# Shaping a nanobody against 6-carboxy-5,6,7,8-tetrahydropterin synthase

The target was a bacterial enzyme, 6-carboxy-5,6,7,8-tetrahydropterin synthase. The site was a patch of helices and neighbouring loops, and the binder was a nanobody of 113 residues.

Target sequence: MYTVIKRIEVSASHRLHLSYQSKCENLHGHNWVITVYCRARELNEDGMVVDFTKIKTMVKDRLDHRDLNEVLPFNPTAENIARWVCDNVDCCYKVEVRESEGNVAVYEED

Starting nanobody: QVQLVESGGGLVQPGRSLRLSCAASGYIKSTATMAWYRQAPGKQRELVASIWSDGNAYYADSVKGRFTISRDNGKNTVYLQMNSLKPEDTAVYYCNVGIDDYWGQGTQVTVSS

Structure prediction before any mutation:
Amino acid sequence: MYTVIKRIEVSASHRLHLSYQSKCENLHGHNWVITVYCRARELNEDGMVVDFTKIKTMVKDRLDHRDLNEVLPFNPTAENIARWVCDNVDCCYKVEVRESEGNVAVYEED
Amino acid sequence: QVQLVESGGGLVQPGRSLRLSCAASGYIKSTATMAWYRQAPGKQRELVASIWSDGNAYYADSVKGRFTISRDNGKNTVYLQMNSLKPEDTAVYYCNVGIDDYWGQGTQVTVSS
Repeated sequence: MYTVIKRIEVSASHRLHLSYQSKCENLHGHNWVITVYCRARELNEDGMVVDFTKIKTMVKDRLDHRDLNEVLPFNPTAENIARWVCDNVDCCYKVEVRESEGNVAVYEED
Repeated sequence: QVQLVESGGGLVQPGRSLRLSCAASGYIKSTATMAWYRQAPGKQRELVASIWSDGNAYYADSVKGRFTISRDNGKNTVYLQMNSLKPEDTAVYYCNVGIDDYWGQGTQVTVSS
């Protein structure tokens, strides 16, 4: 089993839709760190699990320097971002999303 | 490669309904998210609705209660049922699948008397 890991830094703003009042309902920004874990038993014809540059481009082109509420199709919590990246990147089985120092959400495929 | 074909748009009067379809061909990860966006002239493209592979849906506030997103995983097709249409819903409607910047050509929806 081959595993590759790509760490991506993204600067983006968001606000959250919550069932209770919170400062997080106001637009605010973070330097996000998104770590993408991909695996395969067999490498592709170029000898890779997945191209690291492709992972970076897919995530950065969509999210970097953007308002996440405008570009993402869900309430942009760290948990939902982690799931969305994991569910939509080929060969991906785990994503870690660091919103800020000490605040990390992890989504892992069963 | 994924190819996306939207259909079902048209010219309708306010208060009427339309049903949009988007068929995706090519390889799609079984967990891929499907979504509808729209773009009116002179405006940015905006999210209308999205649906996760487990059927959980998210809606823009402007369409909640009027629009329903659904998907047929066996056909790789996403639908948008648009009820109680308003002139403000006039736009080109695009579907999007996954994280990539793959977009269909769009289908025009025009709501006017």

All structures and effects on binding described here were computed, not measured. A script chose the changes, making each variant from the working design, meaning the best one so far. Numbering runs sequentially along each chain, without an antibody scheme.

## CDR3 and the target's helices

The first change was Gly98Trp in CDR3, the nanobody's third binding loop, where glycine only grazed the target's Arg62, Trp84 and Asn88. Due to this change, the predicted interaction was undermined. Tryptophan lay against Arg62 and Trp84 and made a backbone hydrogen bond to Arg62. However, binder Tyr37 lost its hydrogen bonds to target Arg62 and Val71, and binder Ile99 left target Val59. Making room for the ring probably unsettled its neighbours, and glycine stayed.

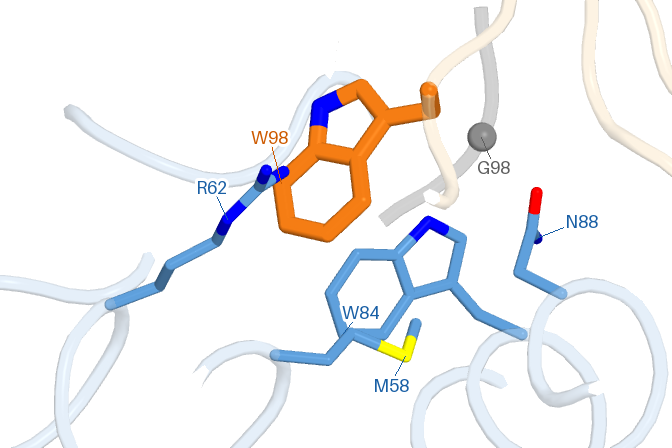
Gly98Trp, with the old residue in gray, the new one in orange and target Met58, Arg62, Trp84 and Asn88 in blue. Each close-up shows one of several predicted models, with close polar atoms joined by dashes; the text counts only contacts that most of the models share.

## CDR1, CDR2 and the target's loops

Next came Lys29Leu with Asn96Gly. In CDR1, Lys29 hydrogen-bonded to the backbone of target Cys86, Val89 and Cys92, while Asn96 in CDR3 hardly reached target Arg62. The predicted outcome for engagement of the target was a loss. No reliable binding arrangement emerged, and the pair was dropped. Leucine has no amino group to offer backbone carbonyls, a plausible cause, although neither change was tested alone.

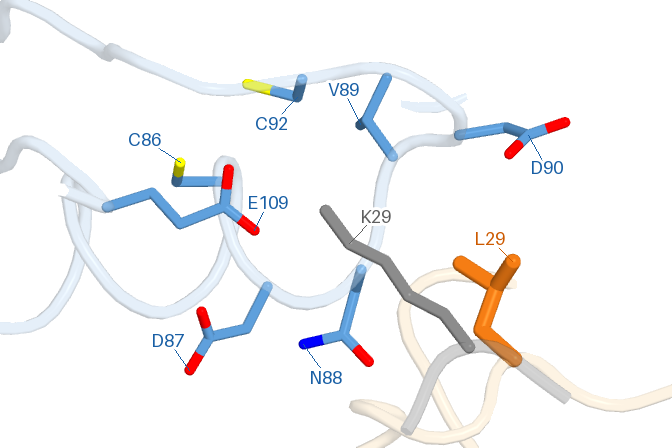
Lys29Leu beside target Cys86, Asp87, Val89, Cys92 and Glu109.

Ser50Val replaced a CDR2 serine that rested on target Pro73 and hydrogen-bonded to its backbone. Basically, it pushed predicted binding downward. The complex could not be modelled with confidence, so serine remained. Valine may have given up the hydroxyl without reaching far enough to gain useful packing in return.

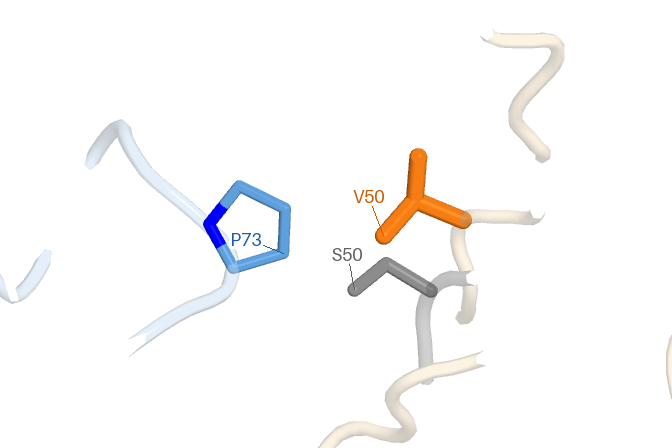
Ser50Val next to target Pro73.

## Around the target's Trp84 and Asn88

Thr33Tyr and Ile99Pro were tried together. Thr33 touched target Trp84 and hydrogen-bonded to Asn88. Ile99 nestled among target Met58, Val59, Trp84, Asn88 and Val89, with its backbone bonded to Arg62. Versus the working design, this variant was predicted to be a far weaker binder, and it was discarded. Its position on the target was uncertain. Tyrosine could have crowded the interface, while proline, which restricts the backbone and lacks an amide hydrogen, could have distorted CDR3.

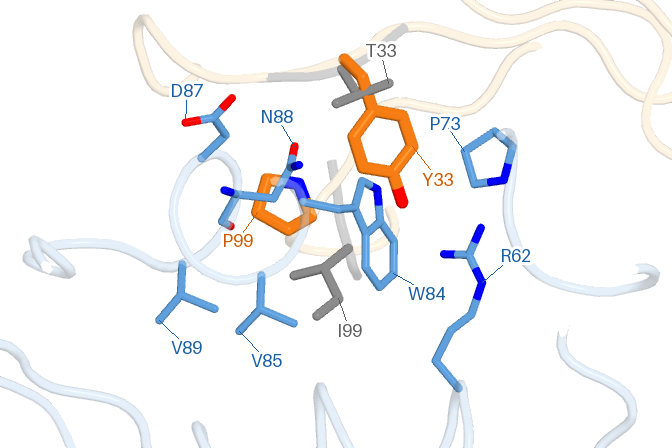
Ile99Pro and Thr33Tyr laid onto the earlier design's pose, near target Arg62, Pro73, Trp84 and Asn88.

Ser53Arg and Gly98Asn altered residues in only faint contact, Ser53 with target Arg83 and Gly98 with target Arg62, Trp84 and Asn88. Once they were introduced, the nanobody became a weaker binder in the prediction. No convincing complex formed, and the starting design stood. Arginine may have been repelled by Arg83, or position 98 may again have resisted taking a side chain.

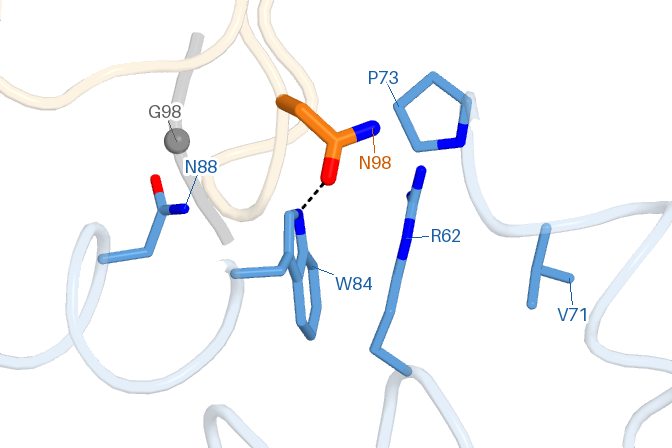
Gly98Asn among target Arg62, Val71, Pro73, Trp84 and Asn88.

Ile99Gln put a polar side chain where isoleucine had met the largely hydrophobic patch around target Met58, Val59, Trp84 and Val89. Due to this change, the modelled interaction was reinforced. Gln99 rested against target Asn88 and hydrogen-bonded to it through its own backbone. Binder Ala32 gained a backbone-to-backbone bond with target Asp87, binder Thr33 settled against Asn88, and binder Asp100 formed a salt bridge with target Lys54.

In exchange, binder Tyr37 lost its hydrogen bonds and binder Lys29 no longer leaned on Asp87. The benefit seems to have come from a reseating of the whole interface. This variant became the working design.

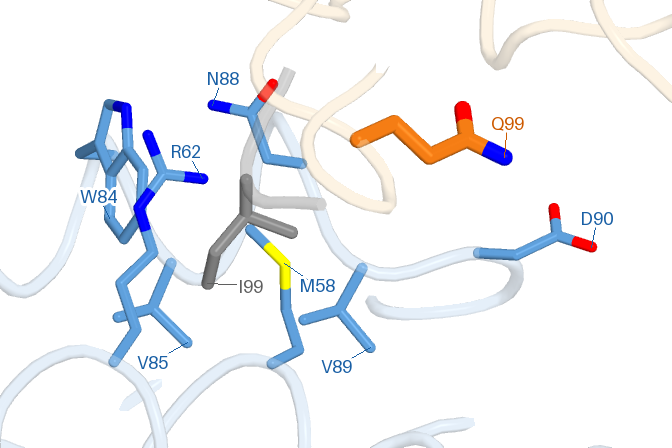
Ile99Gln with target Met58, Arg62, Trp84, Asn88 and Val89.

## CDR2 and the target's Arg83

Trp52Asp exchanged an aromatic ring that lay against target Phe74, Arg83 and Asp87 for a short acid. The computed outcome for engagement of the target was a large loss. The nanobody had no dependable placement, and Trp52 was retained. Aspartate could in principle pair with Arg83, but it probably could not replace the ring's broad surface, and it brought negative charge near Asp87.

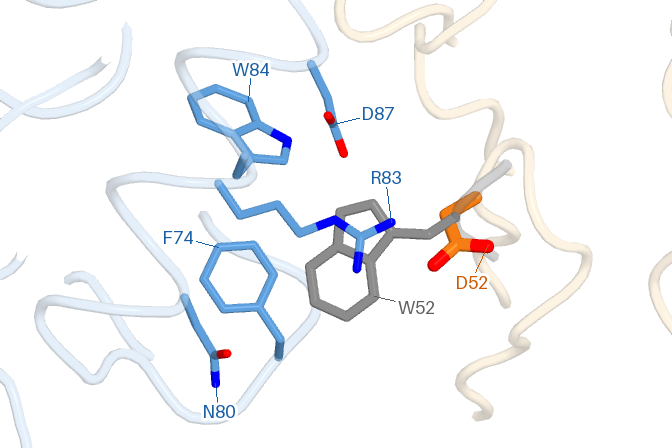
Trp52Asp facing target Phe74, Asn80, Arg83, Trp84 and Asp87.

Asp54Tyr came with Gly98Phe. Asp54 formed a salt bridge with target Arg83, and the Gly98 backbone by now hydrogen-bonded to target Arg62. The pair pushed expected binding sharply downward and was not kept. Tyr54 lay against Arg83 and Phe98 against Arg62 and Trp84, so packing replaced the polar links. Binder Trp52 gained a hydrogen bond to target Asp87, but at target Pro73 the packing from binder Leu47 and the hydrogen bond from Ser50 disappeared. Either the lost charge pair or the bulk at 98 could have been responsible.

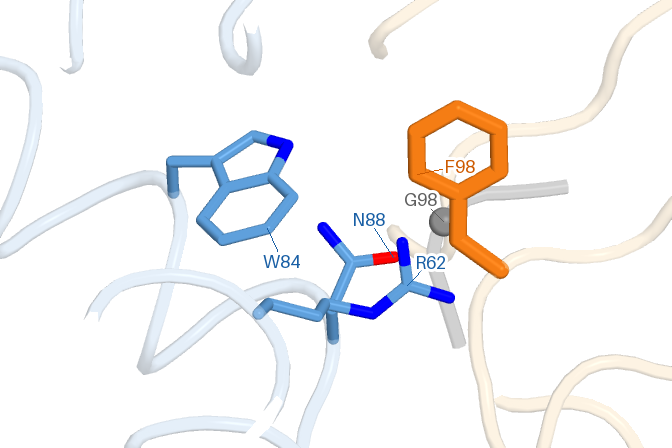
Gly98Phe beside target Arg62, Trp84 and Asn88.

## CDR1 and CDR3 along the target's Asp87 to Asp90

Thr31Val swapped a hydroxyl for a methyl group, in a residue that touched target Asp87 and hydrogen-bonded to its backbone. Versus the working design, the variant was predicted to be the weaker binder. Valine kept the touch but not the bond. Nearby, binder Ala32 lost its bond to Asp87, Lys29 its salt bridge to target Glu109, and Tyr27 its packing against target Asp90. Because threonine and valine have nearly the same shape, the hydroxyl probably helped align CDR1. Threonine stayed.

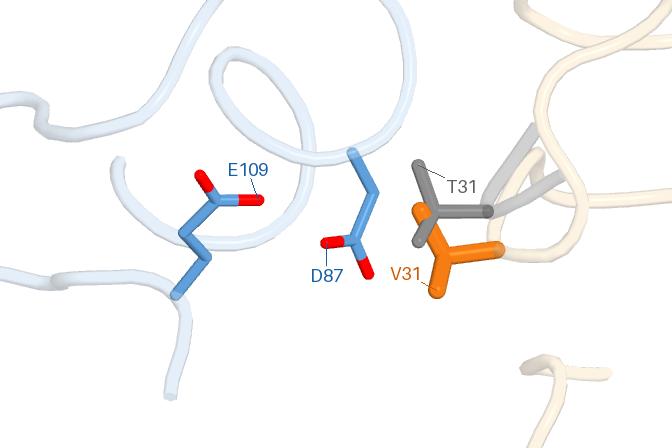
Thr31Val near target Asp87 and Glu109.

Thr33His was paired with Asp100Leu. Thr33 hydrogen-bonded to target Trp84 and Asn88, and Asp100 held the salt bridge to target Lys54. Once both were introduced, the nanobody became a weaker predicted binder, so neither was carried forward. His33 touched target Pro73 and Trp84 and kept its backbone bond to Asn88, but threonine's side-chain bonds were gone. Leu100 offered only a backbone bond to target Arg62, and binder Asp101 lost its salt bridge to that arginine. The combined loss of polar contacts was the likely cost.

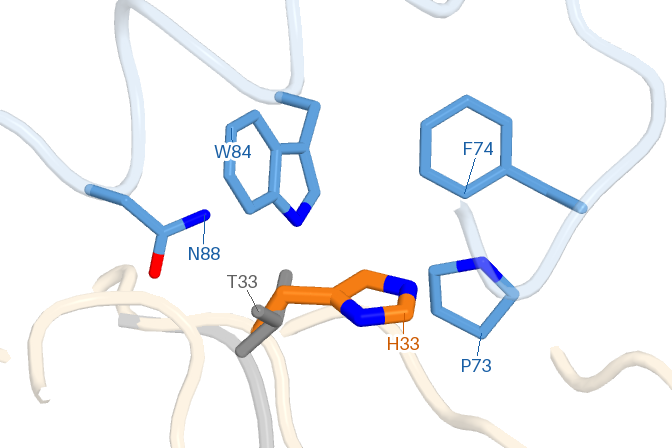
Thr33His among target Pro73, Phe74, Trp84 and Asn88.

Ala32Lys and Gln99Phe changed residues that hydrogen-bonded through their backbones, to target Asp87 and Asn88 respectively. Due to these changes, the computed interaction was undermined, and the working design stood. Lys32 bonded to the Asn88 backbone and paired with target Asp90, while Phe99 reached target Met58, Arg62 and Trp84. Yet binder Tyr27 lost its hold on Asp90, and binder Thr33 its packing against Asn88. The new contacts may simply have displaced more useful ones.

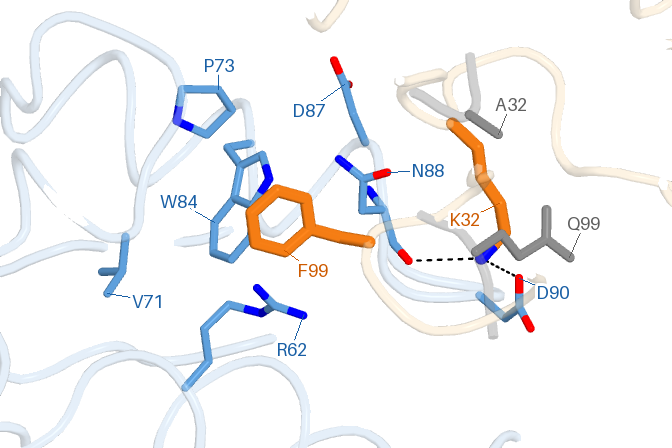
Gln99Phe and Ala32Lys, with the old binder laid onto the new pose, near target Arg62, Trp84, Asp87, Asn88 and Asp90.

The next variant combined Tyr27Asn with Asp101Gly. Tyr27 leaned on and hydrogen-bonded to target Asp90, while Asp101 formed the salt bridge with target Arg62. The predicted outcome for target engagement was a large loss, and both changes were dropped. There was no trustworthy complex to inspect. Removing the charge and loosening CDR3 with glycine may have mattered, as may the shorter reach at position 27.

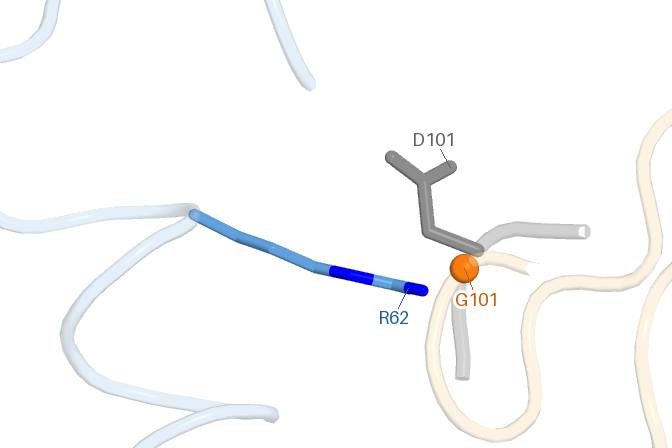
Asp101Gly next to target Arg62.

Thr31Ile returned to the threonine bonded to the backbone of target Asp87. It pushed modelled binding steeply downward and was rejected. No clear binding geometry was found. Like valine, isoleucine lacks the hydroxyl, and its extra bulk may explain why the penalty was larger.

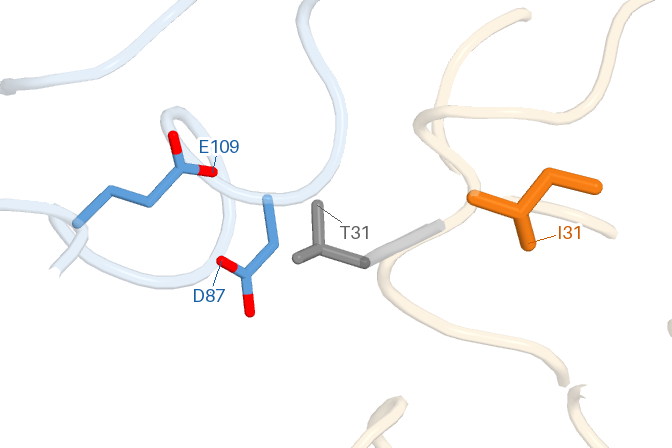
Thr31Ile laid onto the earlier design's pose, beside target Asp87 and Glu109.

Lys29Trp replaced the lysine that bonded to the backbone of target Cys86, Val89 and Cys92 and paired with Glu109. Versus the working design, this variant was expected to be much the weaker binder. It could not be placed reliably, and lysine stayed. Carbonyls exposed at the end of a helix, with an acid nearby, make a natural home for a flexible, positively charged side chain. A rigid, neutral ring probably could not serve there.

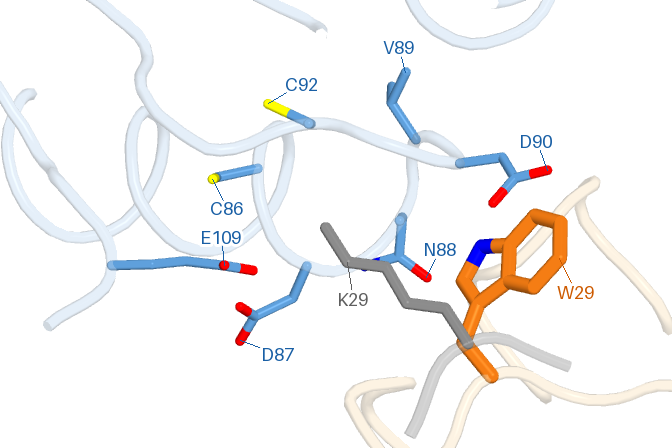
Lys29Trp with target Cys86, Val89, Asp90, Cys92 and Glu109.

## CDR2 at the target's Pro73 and Phe74

Tyr27His and Tyr58Asn changed opposite edges of the interface. Tyr27 touched and hydrogen-bonded to target Asp90, and Tyr58 lay over target Pro73 and Phe74. Once they were introduced, the nanobody became a tighter binder in the prediction. His27 preserved the bond to Asp90, while Asn58 still touched Phe74 and added a hydrogen bond to the Pro73 backbone. That bond may have helped, though the credit could not be divided between the changes. Both entered the working design.

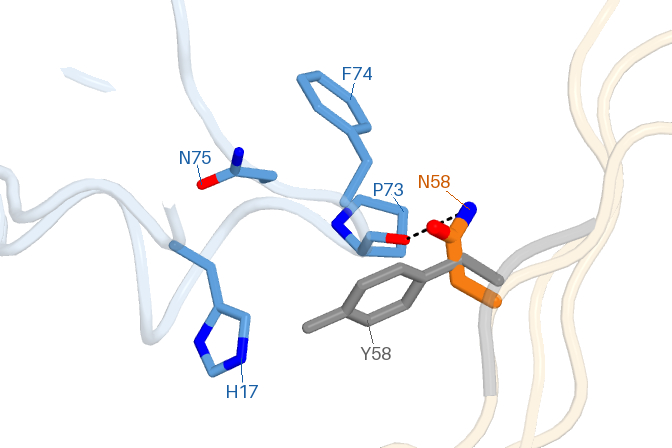
Tyr58Asn near target His17, Pro73, Phe74 and Asn75.

Ser50Phe arrived with Asn96Asp. Ser50 still touched target Pro73 and bonded to its backbone, whereas Asn96 had no lasting contact with the target. Due to this pair, the predicted interaction was reinforced, and both were kept. Phe50 spanned target Pro73, Phe74 and Trp84, and binder Asp100 gained a backbone bond to target Arg62. Meanwhile, binder Thr33 lost its hydrogen bond to Trp84, and binder Asn58 and Gln99 lost some packing.

Unlike valine, phenylalanine perhaps covered enough hydrophobic surface to repay the missing hydroxyl. Asp96 made no steady contact either, but an indirect contribution could not be excluded.

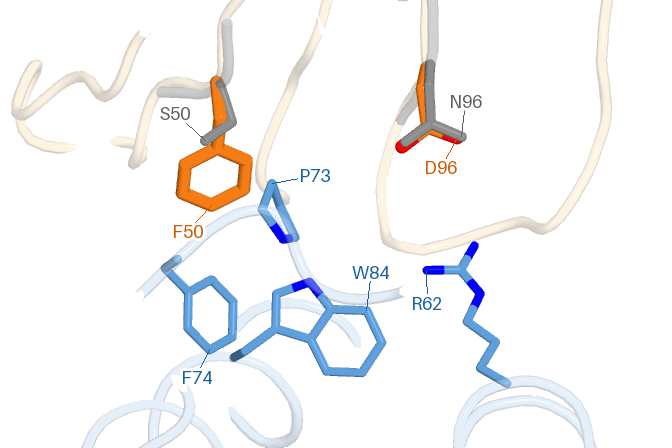
Ser50Phe and Asn96Asp with target Arg62, Pro73, Phe74 and Trp84.

Lys29Ala and Phe50Met altered the lysine held by the target's backbone and Glu109, along with the ring lying across target Pro73, Phe74 and Trp84. Together they pushed predicted binding far downward, and neither was adopted. No credible complex emerged. The result matched the other losses of Lys29, although flexible methionine may also have been a poor substitute for a flat ring.

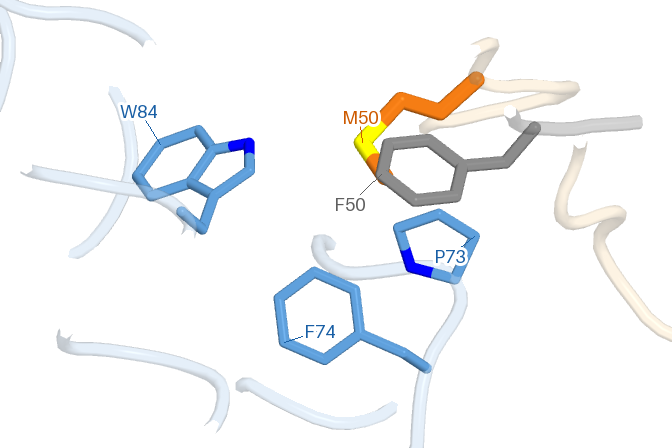
Phe50Met facing target Pro73, Phe74 and Trp84.

## The whole interface

The best design carried Tyr27His, Ser50Phe, Tyr58Asn, Asn96Asp and Ile99Gln. It was predicted to bind far better than the starting nanobody, and its interface was modelled with confidence.

Final nanobody: QVQLVESGGGLVQPGRSLRLSCAASGHIKSTATMAWYRQAPGKQRELVAFIWSDGNANYADSVKGRFTISRDNGKNTVYLQMNSLKPEDTAVYYCDVGQDDYWGQGTQVTVSS

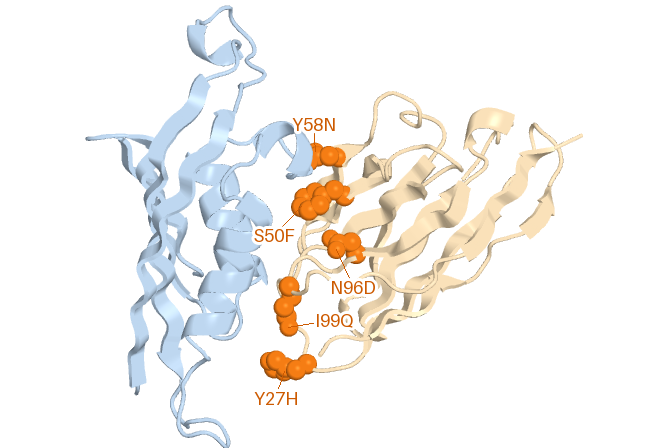
The final complex, with the target in pale blue, the binder in pale orange and side chains that differ from the start as orange spheres.

The predictions favored a polar CDR1 matched to the target's stretch from Cys86 to Cys92. The clearest needs were lysine at binder position 29, reaching the target's backbone and Glu109, and a small hydroxyl-bearing residue at 31, bonded to target Asp87. Binder Ala32 and Thr33 continued this network to Asp87 and Asn88, while position 27 accepted either tyrosine or histidine as a partner for target Asp90.

In CDR2, they favored aromatic rings over the target's Pro73, Phe74, Arg83 and Trp84: tryptophan at 52 and, less certainly, phenylalanine at 50. An acid at 54 for Arg83 and an asparagine at 58 for the Pro73 backbone flanked those rings, though both were tested only in paired changes. In CDR3, the preference was for glycine at 98 and glutamine at 99, with the loop meeting target Arg62 and Asn88 through its backbone.

The changes to avoid, on these predictions, were replacing Lys29, putting hydrophobic residues at 31, trading Trp52 for a small acid, using valine at 50 and adding a side chain at 98. A new contact was no guarantee of a gain, since several variants made one while loosening the hydrogen bonds around it.